Client: A tryptophan on a strand, with helices and loops nearby, marks the site I want a nanobody to bind. The target is the molybdopterin synthase catalytic subunit from Alphaproteobacteria.

Target sequence: MDEMAHIRVQKAPFDVAQELAALQKKGADIGALVSFTGLVREFDNDRRITKLTLEHYPAMTERQLHAIAAEAETRFSLVHCQVIHRFGPLHPGDPIVLVITAARHRKAAFEGAEFLMDWLKTKAPFWKKEESSNGSQWVAAQESDDLAAQKWTAPTVKPNGH

Starting nanobody: QVQLQESGGGLVQPGGSLRLSCAASGFTSSSYSMSWVRQAPGEGREWVSGINSGFGIKFYADSVKGRFTIARDNVKNTLYLLMDSLKSDDTAVYYCARIDYNGGKGPEEGAHWGQGTQVTVSS

Here is the predicted structure of the unmutated complex.
């Protein structure tokens, strides 16, 4: 549970400072910590969002998050990483996701965090329903997120996927 | 129209091997994350394996890791599940799935399933 990567999928909020402190204790070989917290925004283009609801298949979610975190640890030689993703009803300003990467040096920590967030933005196994004064809709992929993620699909480190 | 058709199931003895195929039509399978899901008699669906589109990362349930391999043939637009060292606990109907989390649809309309193929592991 606290050896390589820690994955939590939960309705409850998380405490960023507590999670960072826990990772700092993991060992002397950590020279960099990077954290990212995703938040619900109140405005998305032309819409004022009043509620964001995330739904998922629990068994699939944990397996996929665990596997992508393990991939990040291997690809970037991370010492540790933590991914906490919320589900259920959220409101503007609420945290959605926390990613923390720990590495010997800053480049690996930054790249690992970016890799994880690019995957989460494009492939995370959550349906997102936005509610606003104009009604509700399920969120569709954005091209800018897909473009940002493309840099990780180049053949630098790739399992056989034919 | 999105269609998925599984094949390659059958009766096999413990320790045996099978290769399941999922022929996709109406979409380009390499552009989507695809999964294998199984359902044993009287049980709920259990996710078995998946593959991301752009990242190409393969996922496996703990119960099959090291024994099953997911693969995709982009020319044939076909997803495979290579199953080795089969056990009686692997007996199930196996489904191929495209689950669209970001397609502007919710859970009820955002998942596409094949009809399934039966795998039976019995001595």
């Amino acid at each position: 549970m606290d050896e390589m990567a820690h994955i939590r999928v939960q309705k409850a909020p998380f405490d960023v400072a507590q999670e960072l402190a826990a990772l700092q204790k993991k060992g002397a070989d950590i020279g960099a910590l990077v954290s990212f917290t995703g938040l619900v925004r109140e405005f998305d283009n032309d819409r004022r969002i009043t509620k964001l609801t995330l739904e998922h298949y629990p068994a699939m979610t944990e397996r996929q998050l665990h596997a992508i975190a393990a991939e990040a640890e291997t690809r970037f030689s991370l010492v540790h990483c933590q991914v906490i993703h919320r589900f259920g009803p959220l409101h503007p300003g609420d945290p959605i996701v926390l990613v923390i990467t720990a590495a010997r040096h800053r480049k690996a920590a930054f790249e690992g965090a970016e890799f994880l967030m690019d995957w989460l933005k494009t492939k995370a196994p959550f349906w997102k329903k936005e509610e606003s004064s104009n009604g509700s809709q399920w969120v569709a992929a954005q091209e800018s997120d897909d473009l940002a993620a493309q840099k990780w699909t180049a053949p630098t480190v790739k399992p056989n996927g034919h | 129209q999105v269609q998925l058709q599984e094949s390659g199931g059958g009766l096999v003895q413990p320790g045996g091997s099978l290769r399941l195929s999922c022929a996709a039509s109406g979409f380009t399978s390499s552009s989507y994350s695809m999964s294998w899901v199984r359902q044993a008699p009287g049980e709920g669906r259990e996710w078995v394996s998946g593959i991301n589109s752009g990242f190409g990362i393969k996922f496996y349930a703990d119960s099959v890791k090291g024994r099953f391999t997911i693969a995709r043939d982009n020319v044939k637009n076909t997803l495979y599940l290579l199953m080795d060292s089969l056990k009686s606990d692997d007996t199930a109907v196996y489904y191929c799935a495209r689950i669209d989390y970001n397609g502007g649809k919710g859970p009820e309309e955002g998942a596409h399933w094949g009809q399934g193929t039966q795998v039976t592991v019995s001595s």

Consultant: Every structure and outcome here is computed, with no binding measurements behind it. Numbering runs sequentially along each chain, without an antibody scheme. Each trial is compared with the running best, initially your starting nanobody.

Client: The binder's Asp100, in CDR3, hydrogen-bonds through its backbone to target Trp127. How does Asp100 to Leu affect the favourability of binding?

Consultant: It is predicted to be about the same, so Asp stays. Leucine keeps the bond, which probably depends little on the side chain.

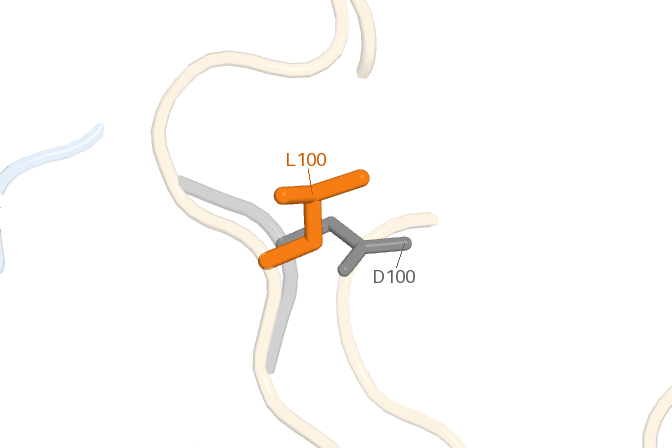
Asp100 to Leu, with the old side chain gray and the new one orange; target residues, blue in other close-ups, are too distant to appear. The close-ups each come from a single predicted structure, whose polar contacts are dashed; the discussion ignores those that don't recur across predictions.

Client: Gly103 in CDR3 only grazes target Val139 and Ala140. Is Gly103 to Thr a gain, a loss or neutral?

Consultant: Neutral, by prediction, and Gly stays. Threonine hardly engages those residues either, so its extra atoms seem to add little.

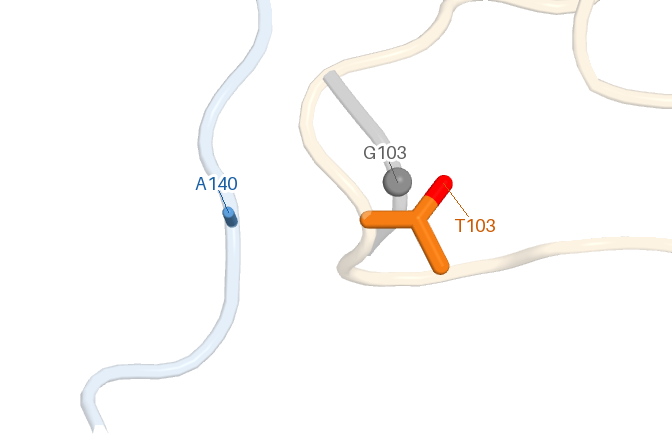
Gly103 to Thr, beside target Ala140.

Client: Tyr101 in CDR3 rests against target Pro125, Phe126 and Trp127. Is Tyr101 to Ile worth synthesizing for tighter binding?

Consultant: Probably not; predicted binding looks unchanged, and Tyr stays. Isoleucine meets target Lys123, Pro125 and Trp127, suggesting that an aliphatic group can stand in for the ring.

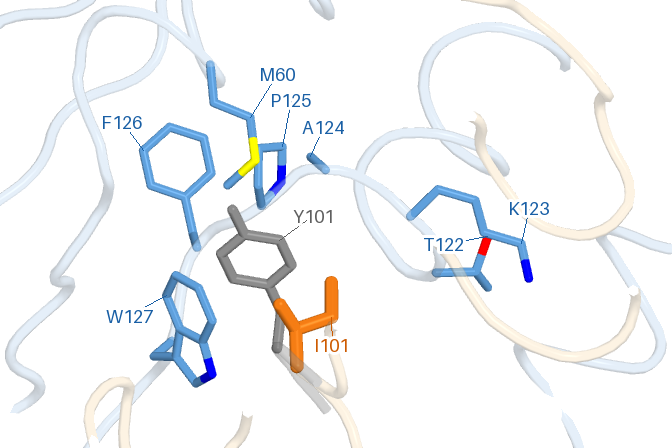
Tyr101 to Ile, with target Met60 and Thr122 through Trp127.

Client: Gly106 in CDR3 brushes target Trp127 and Trp138. Would Gly106 to Arg make a stronger or weaker candidate?

Consultant: Far weaker, the prediction suggests, so Gly stays. The variant cannot be placed reliably on the target. A long, charged side chain may not fit beside those tryptophans.

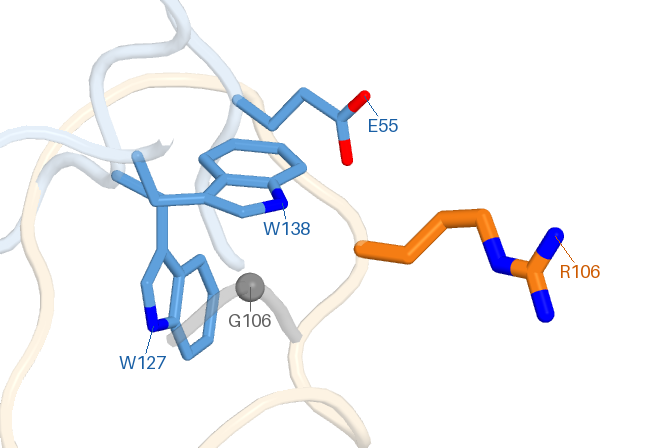
Gly106 to Arg, laid onto the earlier design's pose, with target Glu55, Trp127 and Trp138.

Client: Phe59 in CDR2 lies against target Gln64, Ala67 and Trp119. Which way does Phe59 to Glu shift affinity?

Consultant: Downward; predicted affinity drops, and Phe stays. Of those partners, glutamate keeps only Ala67. A carboxylate is probably a poor replacement for a ring covering this helical surface.

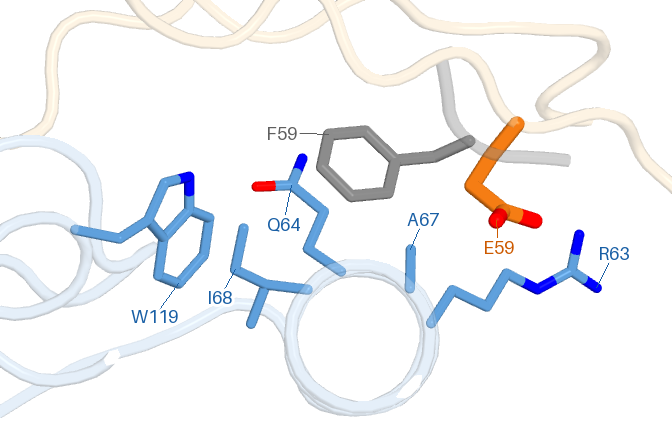
Phe59 to Glu, with target Arg63, Gln64, Ala67, Ile68 and Trp119.

Client: Take the same ring, against target Gln64, Ala67 and Trp119. Up, down or flat for Phe59 to Arg?

Consultant: Predicted binding goes far down, and Phe again stays. No dependable bound arrangement emerges, so there are no contacts to interpret. With both charges faring poorly, I infer that this patch prefers an uncharged ring.

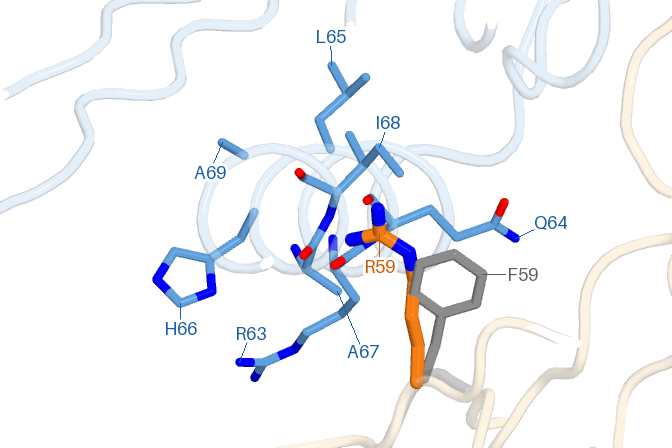
Phe59 to Arg, overlaid on the earlier design's pose, with target Arg63 through Ala69.

Client: Ala111 in CDR3 just reaches target Tyr57. What does Ala111 to Ile do to the favourability of binding?

Consultant: It goes up in the prediction, making this the running best. Isoleucine settles against target Tyr57 and Trp127, and its larger hydrophobic surface probably covers aromatic surface that alanine leaves open. Elsewhere, binder Phe55 trades target Ala149 for Ile68, and binder Phe59 picks up target Arg63.

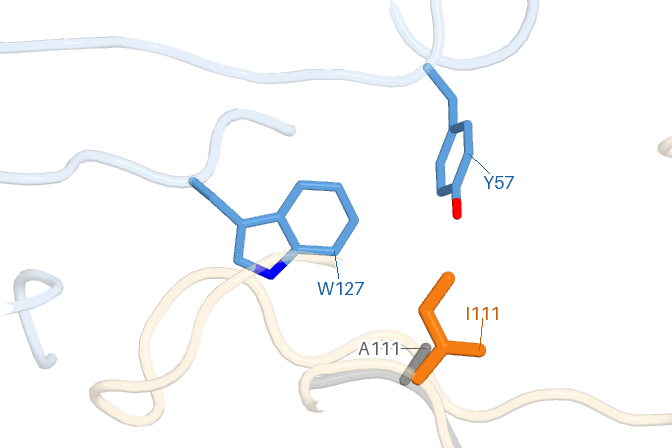
Ala111 to Ile, with target Tyr57 and Trp127.

Client: With Ile111 in the binder, its Phe59 contacts target Arg63, Gln64 and Ala67. Is Phe59 to His a gain, a loss or neutral?

Consultant: Neutral, as computed, so Phe remains. Histidine sits against target Met60, Arg63 and Gln64. It is flat and mostly uncharged, which may explain why it is tolerated where glutamate and arginine are not.

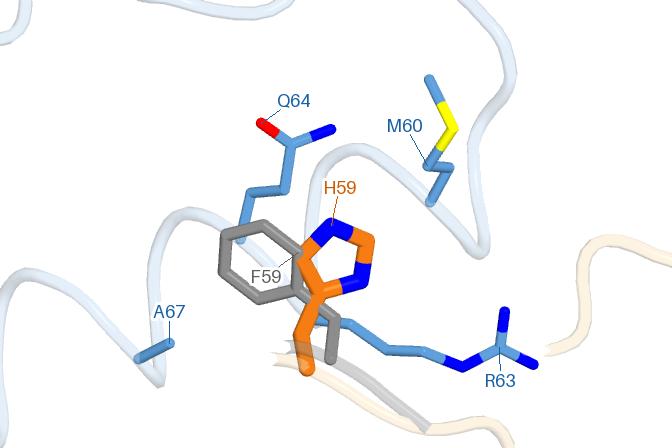
Phe59 to His, with target Met60, Arg63, Gln64 and Ala67.

Client: Back to binder Gly106, lightly touching target Trp127 and Trp138. Is Gly106 to Trp worth making?

Consultant: No, it is predicted to bind far worse, and Gly stays. The new ring does contact target Glu55, His56, Tyr57, Trp127 and Trp138. However, binder Asn102 loses its hydrogen bonds to the backbone of target Thr122 and Ala141. Accommodating the bulk seems to displace another part of the loop, at a cost the added packing cannot repay.

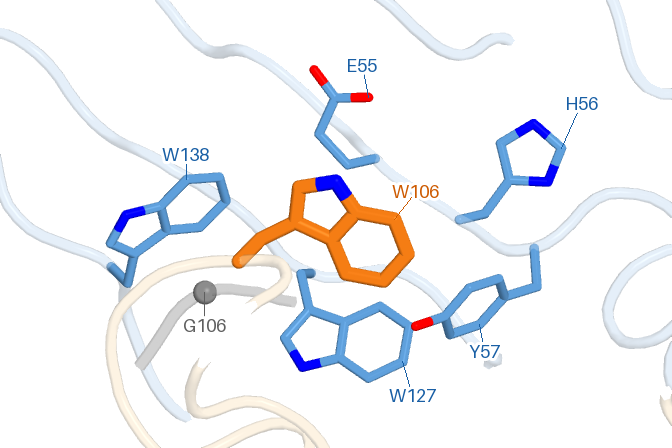
Gly106 to Trp, with target Glu55, His56, Tyr57, Trp127 and Trp138.

Client: Gly104 in CDR3 skims target Trp138, Val139 and Ala140. Is the Gly104 to Ser variant a stronger or weaker candidate?

Consultant: Weaker, as modelled, so Gly is kept. Serine makes only glancing contact with target Trp138 and Ala140, while binder Asn102 gains hydrogen bonds to the backbone of target Ala124 and Phe126. The contacts do not explain the drop; perhaps the loop needs glycine's backbone freedom.

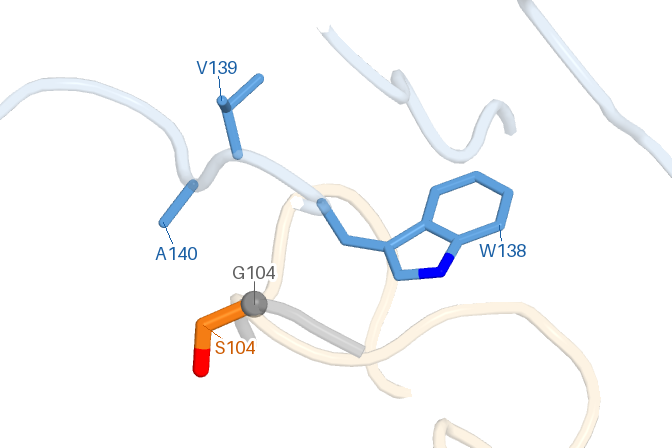
Gly104 to Ser, with target Trp138, Val139 and Ala140.

Client: Binder Tyr101 still lies on target Pro125, Phe126 and Trp127. In which direction does Tyr101 to Val move affinity?

Consultant: Upward; affinity is expected to rise, and Val101 joins Ile111 in the running best. Valine keeps contact with target Pro125 and Trp127, while binder Asn52 regains a hydrogen bond and packing with target Trp119, as in the starting design. A compact side chain may let CDR2 seat better. The slightly larger isoleucine is neutral, though in a different background.

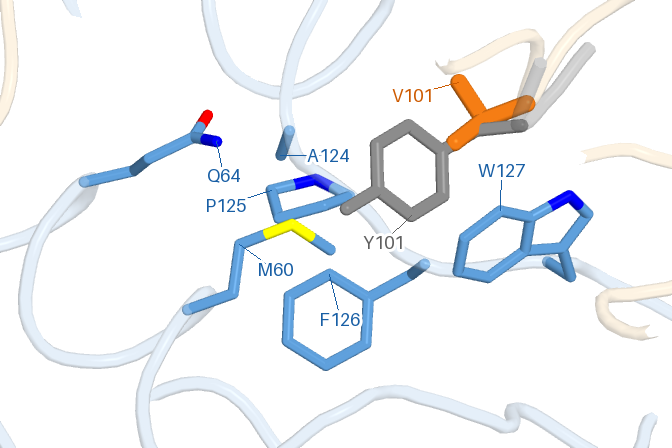
Tyr101 to Val, with target Met60, Gln64 and Ala124 through Trp127.

Client: Binder Gly106 has only that faint contact with target Trp127 and Trp138. Up, down or flat for Gly106 to Ile?

Consultant: Sharply down, by prediction, with no trustworthy placement on the target, so Gly stays. Charged, aromatic and branched replacements all fare badly, suggesting a need for glycine's small size or flexibility.

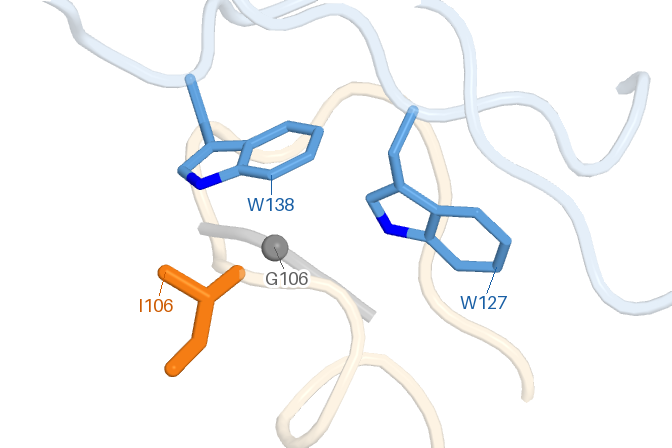
Gly106 to Ile, superimposed on the earlier design's pose, with target Trp127 and Trp138.

Client: Gly110 in CDR3 scarcely meets target Trp127. How does the favourability of binding respond to Gly110 to Ser?

Consultant: It is computed to go up, and the substitution enters the running best. Serine hydrogen-bonds to target Trp127 and nestles against it, so a small polar group seems to suit this spot. Shifts along the loop may also contribute. Binder Gly104 gains a backbone hydrogen bond with target Val139, and binder Asn102 switches from the backbone of target Thr122 to that of Lys121. Binder Val101 and Ile111, meanwhile, give up their contact with the tryptophan.

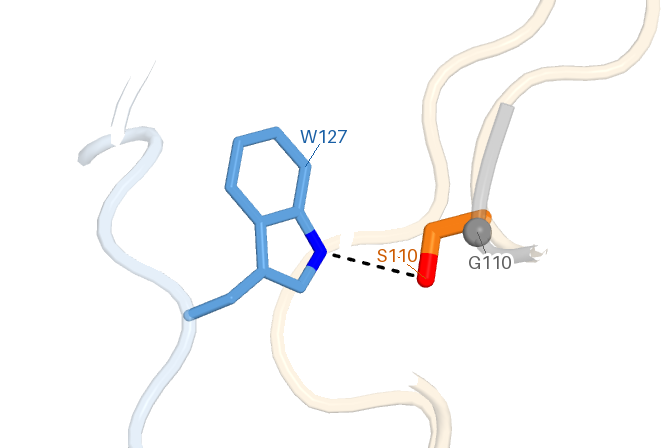
Gly110 to Ser, with target Trp127.

Client: Ser53 in CDR2 hydrogen-bonds to target Lys123. Would you label Ser53 to Gln a gain, a loss or neutral?

Consultant: A predicted loss, so Ser stays. Glutamine bonds to that lysine through its backbone instead, and the binder framework loses contacts with target Tyr57 and Arg63. Serine's short hydroxyl side chain is probably better placed than the longer amide.

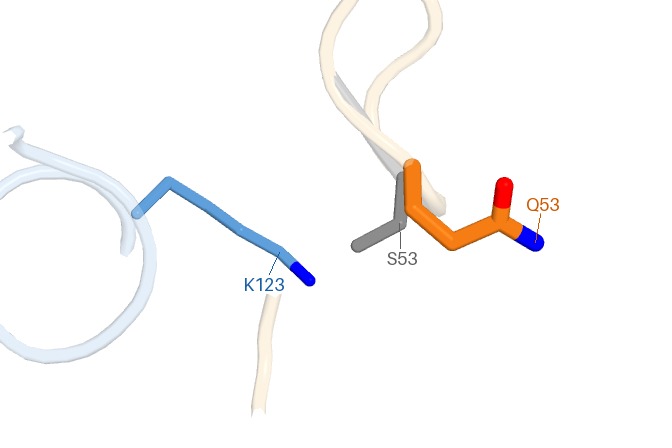
Ser53 to Gln, with target Lys123.

Client: Binder Val101 now touches target Lys123 and Pro125. Is Val101 to Trp worth synthesizing?

Consultant: No, it is expected to bind far worse, and Val stays. Tryptophan reaches target Met60, Pro125, Phe126 and Trp127, but binder Asn52 loses its hydrogen bonds to target Gln64 and Trp119. This fits the idea that bulk here unseats CDR2.

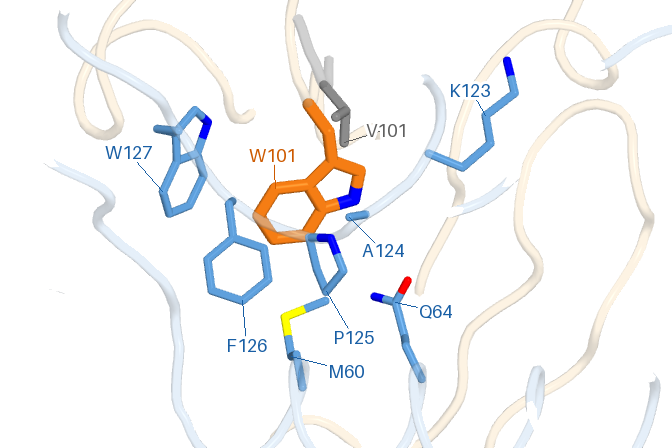
Val101 to Trp, with target Met60, Gln64 and Lys123 through Trp127.

Client: Which design ranks best overall?

Consultant: The one combining Ala111 to Ile, Tyr101 to Val and Gly110 to Ser. It is predicted to bind far better than the start, with a confidently modelled interface.

Its sequence: QVQLQESGGGLVQPGGSLRLSCAASGFTSSSYSMSWVRQAPGEGREWVSGINSGFGIKFYADSVKGRFTIARDNVKNTLYLLMDSLKSDDTAVYYCARIDVNGGKGPEESIHWGQGTQVTVSS

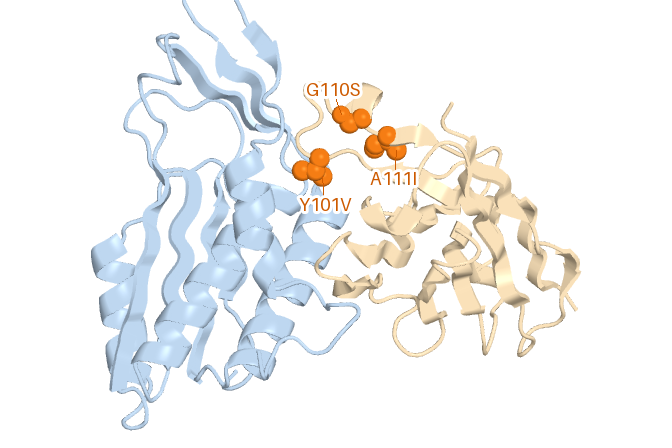
The whole final complex, target pale blue and binder pale orange, with binder Val101, Ser110 and Ile111 side chains as orange spheres.

Client: What does this target want from a binder?

Consultant: The predictions favour a CDR3 that surrounds target Trp127, using Ile99 and Pro107 for packing, and the Asp100 backbone and a small polar Ser110 for hydrogen bonds. They also favour hydrophobic Ile111 against target Tyr57, compact Val101 against target Pro125, and Asn102 bonding to the target's backbone.

In CDR2, the favoured design sets aromatic Phe55 and aliphatic Ile57 against the target's helices, though neither is varied here. It has an uncharged ring at 59, with Asn52 and a short Ser53 supplying hydrogen bonds. Framework Trp47 covers target Tyr57 and Met60.

In the binder, the predictions argue against charge at 59, glutamine at 53, tryptophan at 101, and replacing the glycines at 104 and especially 106. Added bulk appears to pay only where the rest of the interface can stay seated.